# A nanobody against a DUF6504 domain

The starting design is a 112-residue nanobody that lies across strands and neighboring loops of a DUF6504 domain-containing protein from an unclassified Austwickia.

Target: MRCMNEPIAVVLDEDVPVAFTWRGRSYVVREVLDHWRERRAWWRTALEAGDLVAEDLEERVWRVAASPGRALATGVYDLGRSRAWRLVRIAD

Starting design: EVQLVESGGGLVQAGGSLRLSCVASGITDDLYYMAWYRQPPGNERDWVATIIKDKPYYADSVKGRFTVSRDNAKNTLYLQMNSLEPEDTATYYCWDWDYDIWGQGTLVTVSS

Numbering is sequential along each chain rather than by an antibody scheme. All structures and effects on binding described here are computed, not measured.

The binder's CDR3 reaches the target's Pro68–Arg70 loop. Trp97 lies against this loop and against target Ser26 and Val28, while Asp98 forms a salt bridge with Arg70. In CDR1, Tyr32 meets target Val28 and Arg70, and Tyr33 meets Ala19 and Val28. In CDR2, Tyr57 covers target Val11, Asp13 and Val18, and Lys55 pairs with Asp13.

Each variant is compared with the template, the best design up to that point, which is initially the starting design.

## Y32H

In silico, Y32H should sharply lower affinity for the target. Binder Tyr32 rests against target Val28 and Arg70, whereas the histidine variant has no reliable placement. A smaller, more polar ring may serve this surface poorly in the starting design. The template is unchanged.

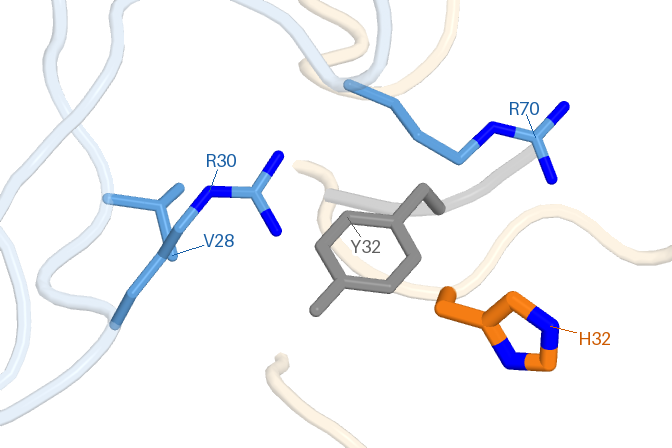
Y32H near target Val28, Arg30 and Arg70, with the old side chain gray, the new one orange and target residues blue. Dashes in these pictures mark polar contacts in a single prediction; some don't hold up in repeat predictions, and the text doesn't count them.

## Y57M

With Y57M, binding drops in the model. Methionine leaves the tyrosine's site for target Ala9, Val10 and Val11, and the whole binder shifts. Binder Trp47 gains target Thr21 and Ile52 gains Ala19, but Asp30 and Tyr32 lose Arg70, and Trp97 loses its hydrogen bond to the Ser26 backbone. The new nonpolar contacts apparently fail to repay these losses, and Tyr57 stays.

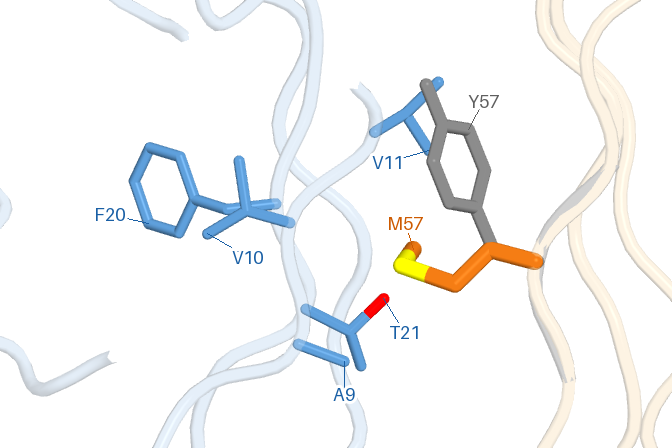
Y57M by target Ala9, Val10, Val11, Phe20 and Thr21, with the old binder laid onto the new pose.

## Y32D, Y33F and W97F

Consider Y32D, Y33F and W97F together: predicted affinity is greatly lowered, and no dependable pose emerges. All three original binder rings touch target Val28. The substitutions remove one ring, strip a hydroxyl from another and shrink the third, deleting the indole NH with which Trp97 can bond to the target backbone. Their effects cannot be separated, and none is kept.

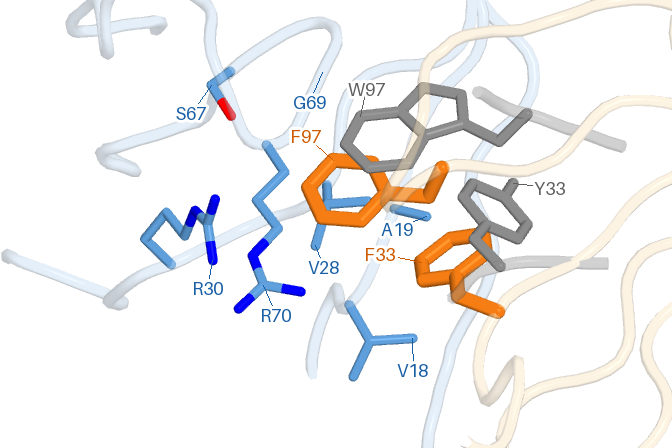
W97F and Y33F among target Val18, Ala19, Val28, Arg30, Ser67, Gly69 and Arg70.

## D29L

If D29L is made, binding is likely to be much poorer. Binder Asp29 has no persistent contact with the target, yet the leucine variant cannot be placed with confidence. The contacts do not explain this, although an effect on the shape or charge of CDR1 is possible. Asp29 is retained.

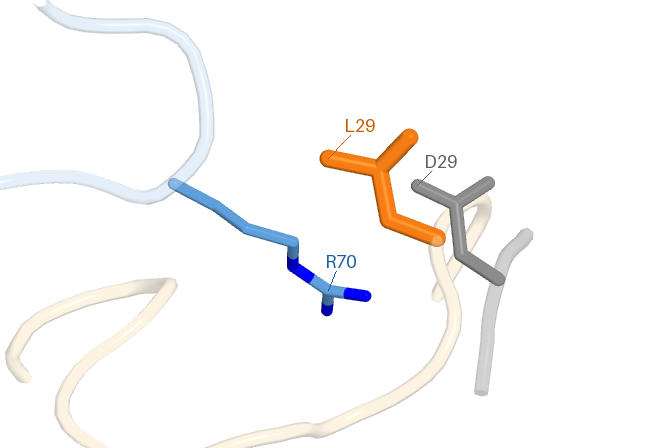
D29L and target Arg70, with the variant laid onto the earlier design's pose.

## Y33F, W97F and D100Q

Applied to the template, Y33F, W97F and D100Q are predicted to disfavor binding strongly. The pose is again uncertain, even with binder Tyr32 intact. Asp100 has no lasting target contact to lose, so suspicion falls on the aromatic pair shared with the earlier triple variant, though neither is tested alone. The template stands.

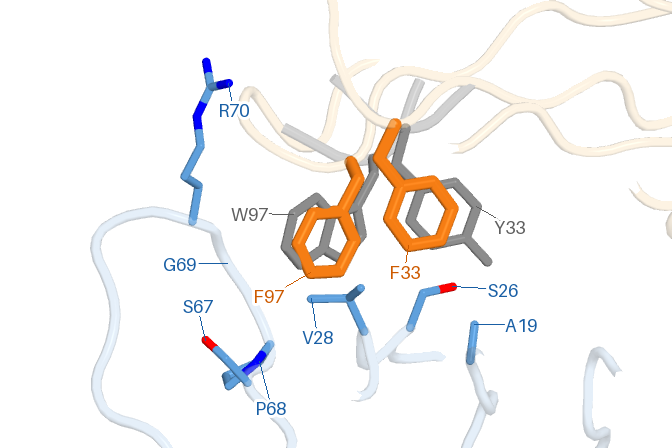
W97F and Y33F beside target Ala19, Ser26, Val28 and Ser67 through Arg70.

## L31Y, Y32F and I52L

The variant carrying L31Y, Y32F and I52L is computed to bind far less strongly than the template, with no trustworthy pose. In the template, binder Leu31 grazes target Arg70, Tyr32 leans on Val28 and Arg70, and Ile52 skims Val18, Ala19 and Val28. Added bulk, a missing hydroxyl or altered branching could each disturb the fit. All three are discarded.

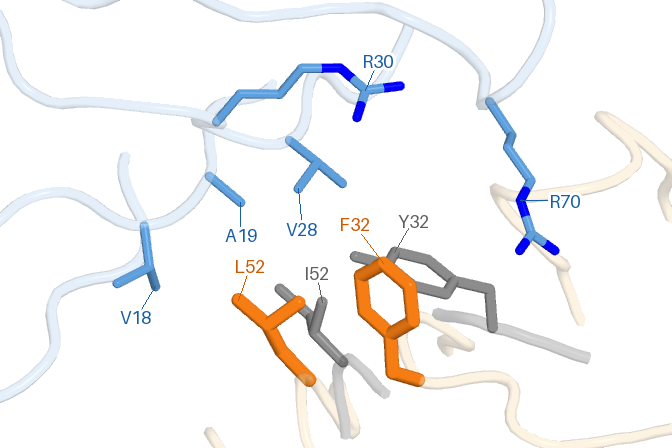
I52L and Y32F near target Val18, Ala19, Val28, Arg30 and Arg70.

## Y32D, P56I and D100T

In silico, the combination of Y32D, P56I and D100T should raise affinity. Binder Thr100 settles against target Gly69 and Leu72, where aspartate had no stable contact. Asp32 gives up the tyrosine's contacts, and position 56 stays off the target. Framework Tyr37 gains hydrogen bonds to target Thr21 and Ser26, while Trp97 releases Ser26 and Asp30 loses its bond to Arg70.

Threonine is the only new residue to engage the target, making it a plausible contributor, though this variant does not isolate it. A ring at position 32 is evidently dispensable in this setting. The variant becomes the template, with all three substitutions.

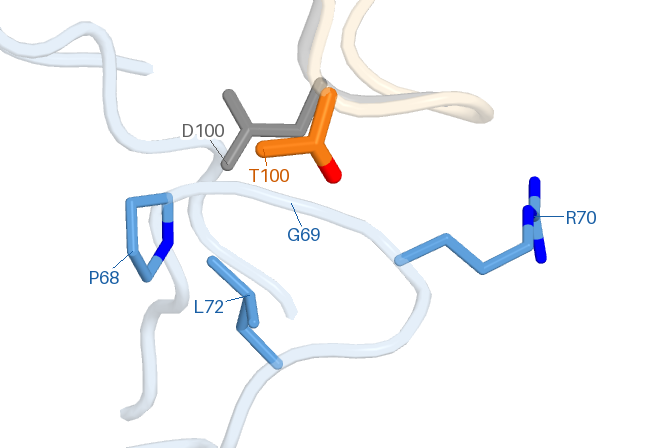
D100T by target Pro68, Gly69, Arg70 and Leu72, with the old binder laid onto the new pose.

## Y57W, W97Y and D98G

With Y57W, W97Y and D98G, modelled binding falls steeply and the placement becomes unreliable. In the new template, binder Trp97 spans target Val28, Arg30 and Pro68 through Arg70 and bonds to the backbones of Ser67 and Arg70. Tyrosine may not reproduce that fit. Glycine also removes the salt bridge from position 98, and tryptophan enlarges the ring facing target Val11 and Val18. The cause is unresolved, and the template stays.

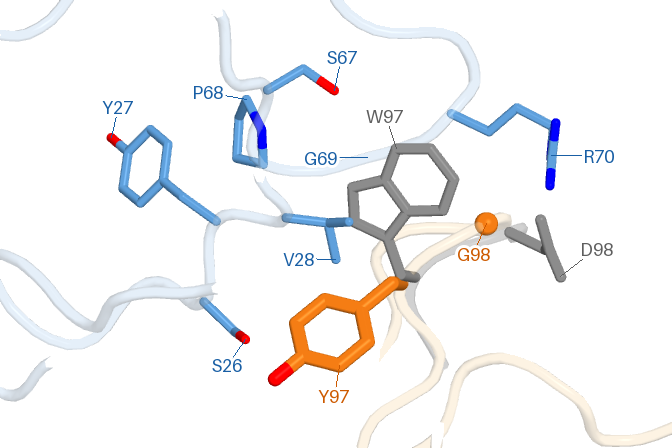
W97Y and D98G near target Ser26 through Val28 and Ser67 through Arg70, with the variant laid onto the earlier design's pose.

## I52T, Y57Q and D98G

Consider next I52T, Y57Q and D98G: expected affinity is far lower, and the model finds no convincing arrangement. Binder Ile52 and Tyr57 both touch target Val18, and Tyr57 also covers Val11, Leu12 and Asp13. Polar replacements probably suit this largely hydrophobic patch poorly, although glycine at 98 may also loosen CDR3. None is carried forward.

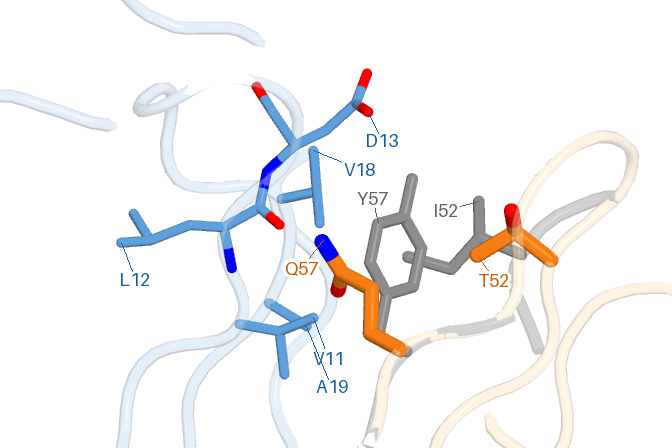
Y57Q and I52T near target Val11, Leu12, Asp13, Val18 and Ala19, with the variant laid onto the earlier design's pose.

## Y57I

If Y57I is made, predicted binding is much better. Isoleucine keeps target Val11, leaves Leu12, Asp13 and Val18, and picks up Ala9. As the binder shifts, its Trp47 gains target Ala9 and Thr21, and its Tyr37 trades contacts with Thr21 and the Ser26 side chain for a hydrogen bond to the Ser26 backbone.

A compact, branched hydrocarbon seems to let the framework seat better against the strands. Methionine also moved toward Ala9 but fared worse, perhaps because it is more flexible or because it was tried in the starting design. Ile57 joins the template.

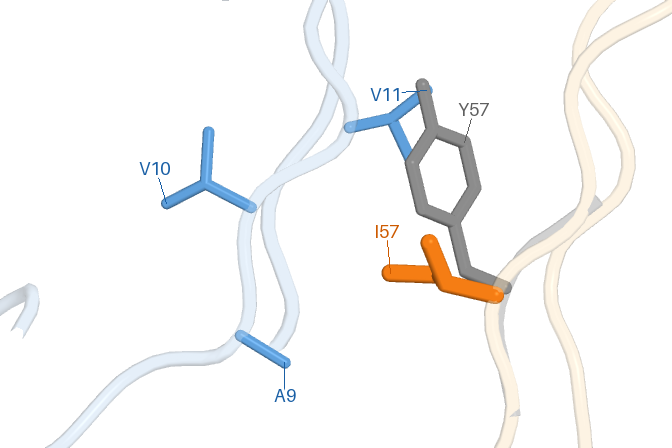
Y57I against target Ala9, Val10 and Val11, with the old binder laid onto the new pose.

## D98S

Applied to this template, D98S is about neutral for predicted binding. Binder Asp98 forms a salt bridge with target Arg70, which serine only brushes. The ion pair thus appears to add little, as is common when water competes for both charges. With no clear gain, Asp98 remains.

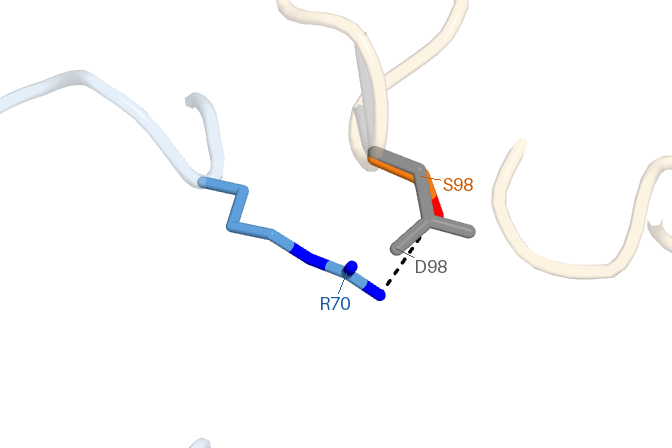
D98S beside target Arg70.

## T28I, K53N and I57Y

The T28I, K53N and I57Y variant is predicted to bind much less strongly than the template. Binder positions 28 and 53 make no sustained target contact before or after. Tyr57 returns to its former site and the pose shifts, with binder Trp47 losing target Thr21 and Gly24 and Tyr37 resuming its earlier bonds. This largely reverses the Y57I rearrangement, so tyrosine is the likeliest cause. The template is kept.

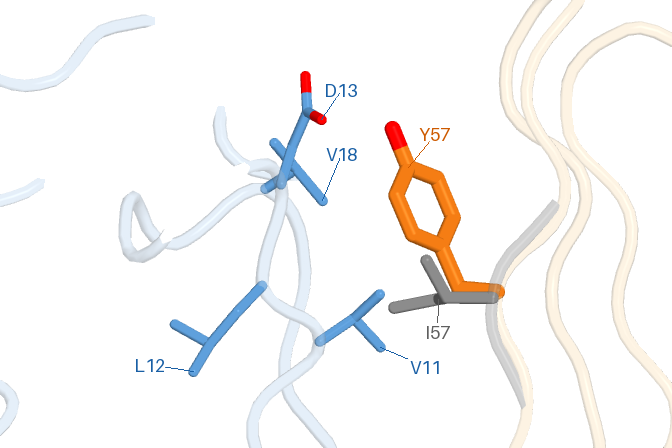
I57Y against target Val11, Leu12, Asp13 and Val18, with the old binder laid onto the new pose.

## I57Y, W97F and T100Q

In silico, I57Y, W97F and T100Q together should greatly lower affinity, and the variant has no well-defined pose. Besides restoring the less favored tyrosine, it alters both binder residues that lie along the target loop, Trp97 and Thr100. In the template, Thr100 touches target Gly69, Ala71 and Leu72 and bonds to the backbones of Arg70 and Ala71. Any of the substitutions could contribute, and none is adopted.

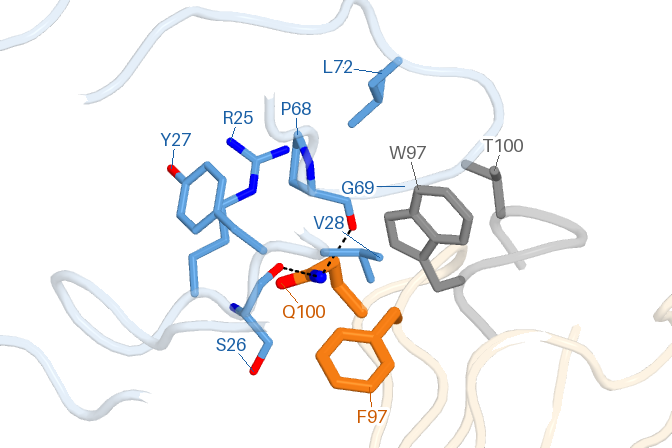
W97F and T100Q among target Arg25 through Val28, Pro68, Gly69 and Leu72.

## I57L

With I57L, binding holds roughly steady in the model. Leucine preserves the contacts with target Ala9 and Val11 and adds Val10. The site appears to accept a branched aliphatic residue of this size wherever the branch falls. Ile57 stays in the template.

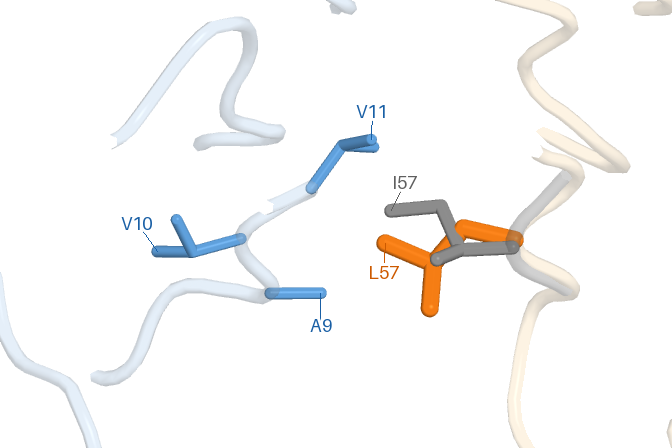
I57L against target Ala9, Val10 and Val11.

## T100D

Consider T100D: predicted affinity is sharply lowered. Aspartate retains only a glancing contact with target Leu72, losing Gly69 and the bonds to the backbones of Arg70 and Ala71. Binder Trp95 also loses its bond to the Pro68 backbone, and small gains by Tyr37 and Ile57 do not compensate.

This single reversion isolates the value of Thr100, which is retained. Threonine offers a hydroxyl donor and a methyl group, whereas a carboxylate cannot donate to backbone carbonyls and is costly to bury, which probably explains the difference.

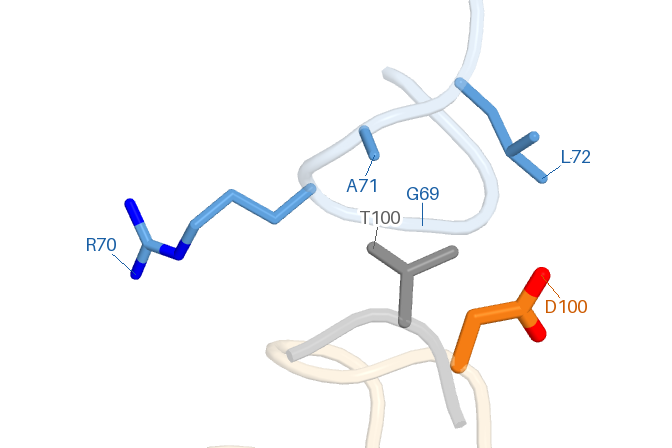
T100D beside target Gly69, Arg70, Ala71 and Leu72.

## D29F, I57Y and T100E

If D29F, I57Y and T100E are made, binding is expected to be far poorer, despite new contacts. Binder Phe29 reaches target Arg70, and Glu100 forms a salt bridge with Arg25 while touching Pro68 and Leu72. However, threonine's bonds to the loop backbone disappear, and with Tyr57 back the pose shifts and Trp47 loses target Ala9 and Thr21. These losses plausibly outweigh the additions, and the template is unchanged.

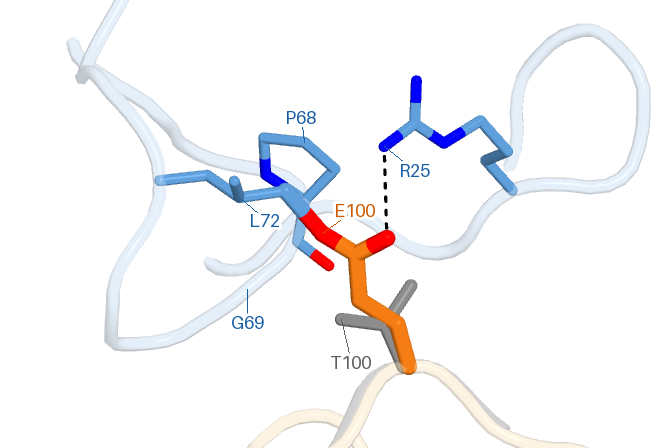
T100E near target Arg25, Pro68, Gly69 and Leu72, with the old binder laid onto the new pose.

## The final design

The best design carries Y32D, P56I, Y57I and D100T. Its interface is modelled with confidence, and it is predicted to bind far better than the starting design.

Final design: EVQLVESGGGLVQAGGSLRLSCVASGITDDLDYMAWYRQPPGNERDWVATIIKDKIIYADSVKGRFTVSRDNAKNTLYLQMNSLEPEDTATYYCWDWDYTIWGQGTLVTVSS

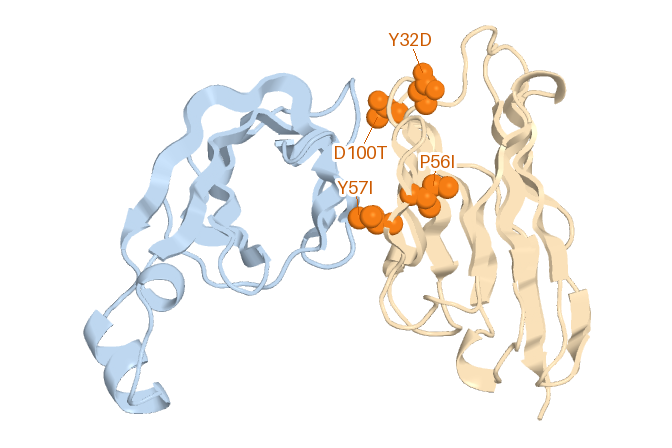
The final complex, with the target pale blue, the binder pale orange and side chains that differ from the start as orange spheres.

## What the target wants

The predictions favor a binder that holds both the target's strands and its Ser67–Leu72 loop. On the strands, they favor isoleucine or leucine at binder position 57, against target Ala9 and Val11. This accompanies a pose in which binder Trp47 covers Ala9, Thr21 and Gly24, Ile52 meets Val11 and Ala19, and Tyr37 and Thr50 bond to Ser26.

At the loop, they favor a small, neutral hydrogen-bonding residue, threonine, at binder position 100, alongside the broad indole of Trp97. Every variant replacing Trp97 fares badly, though each carries other substitutions too. The salt bridge from Asp98 to target Arg70 appears optional, and the separate contributions of binder Asp32 and Ile56 are unknown.

The predictions argue against tyrosine at position 57, aspartate and probably glutamate at 100, and smaller rings at 97. They also advise care in CDR1, where even a residue without steady contact, Asp29, proves sensitive to substitution.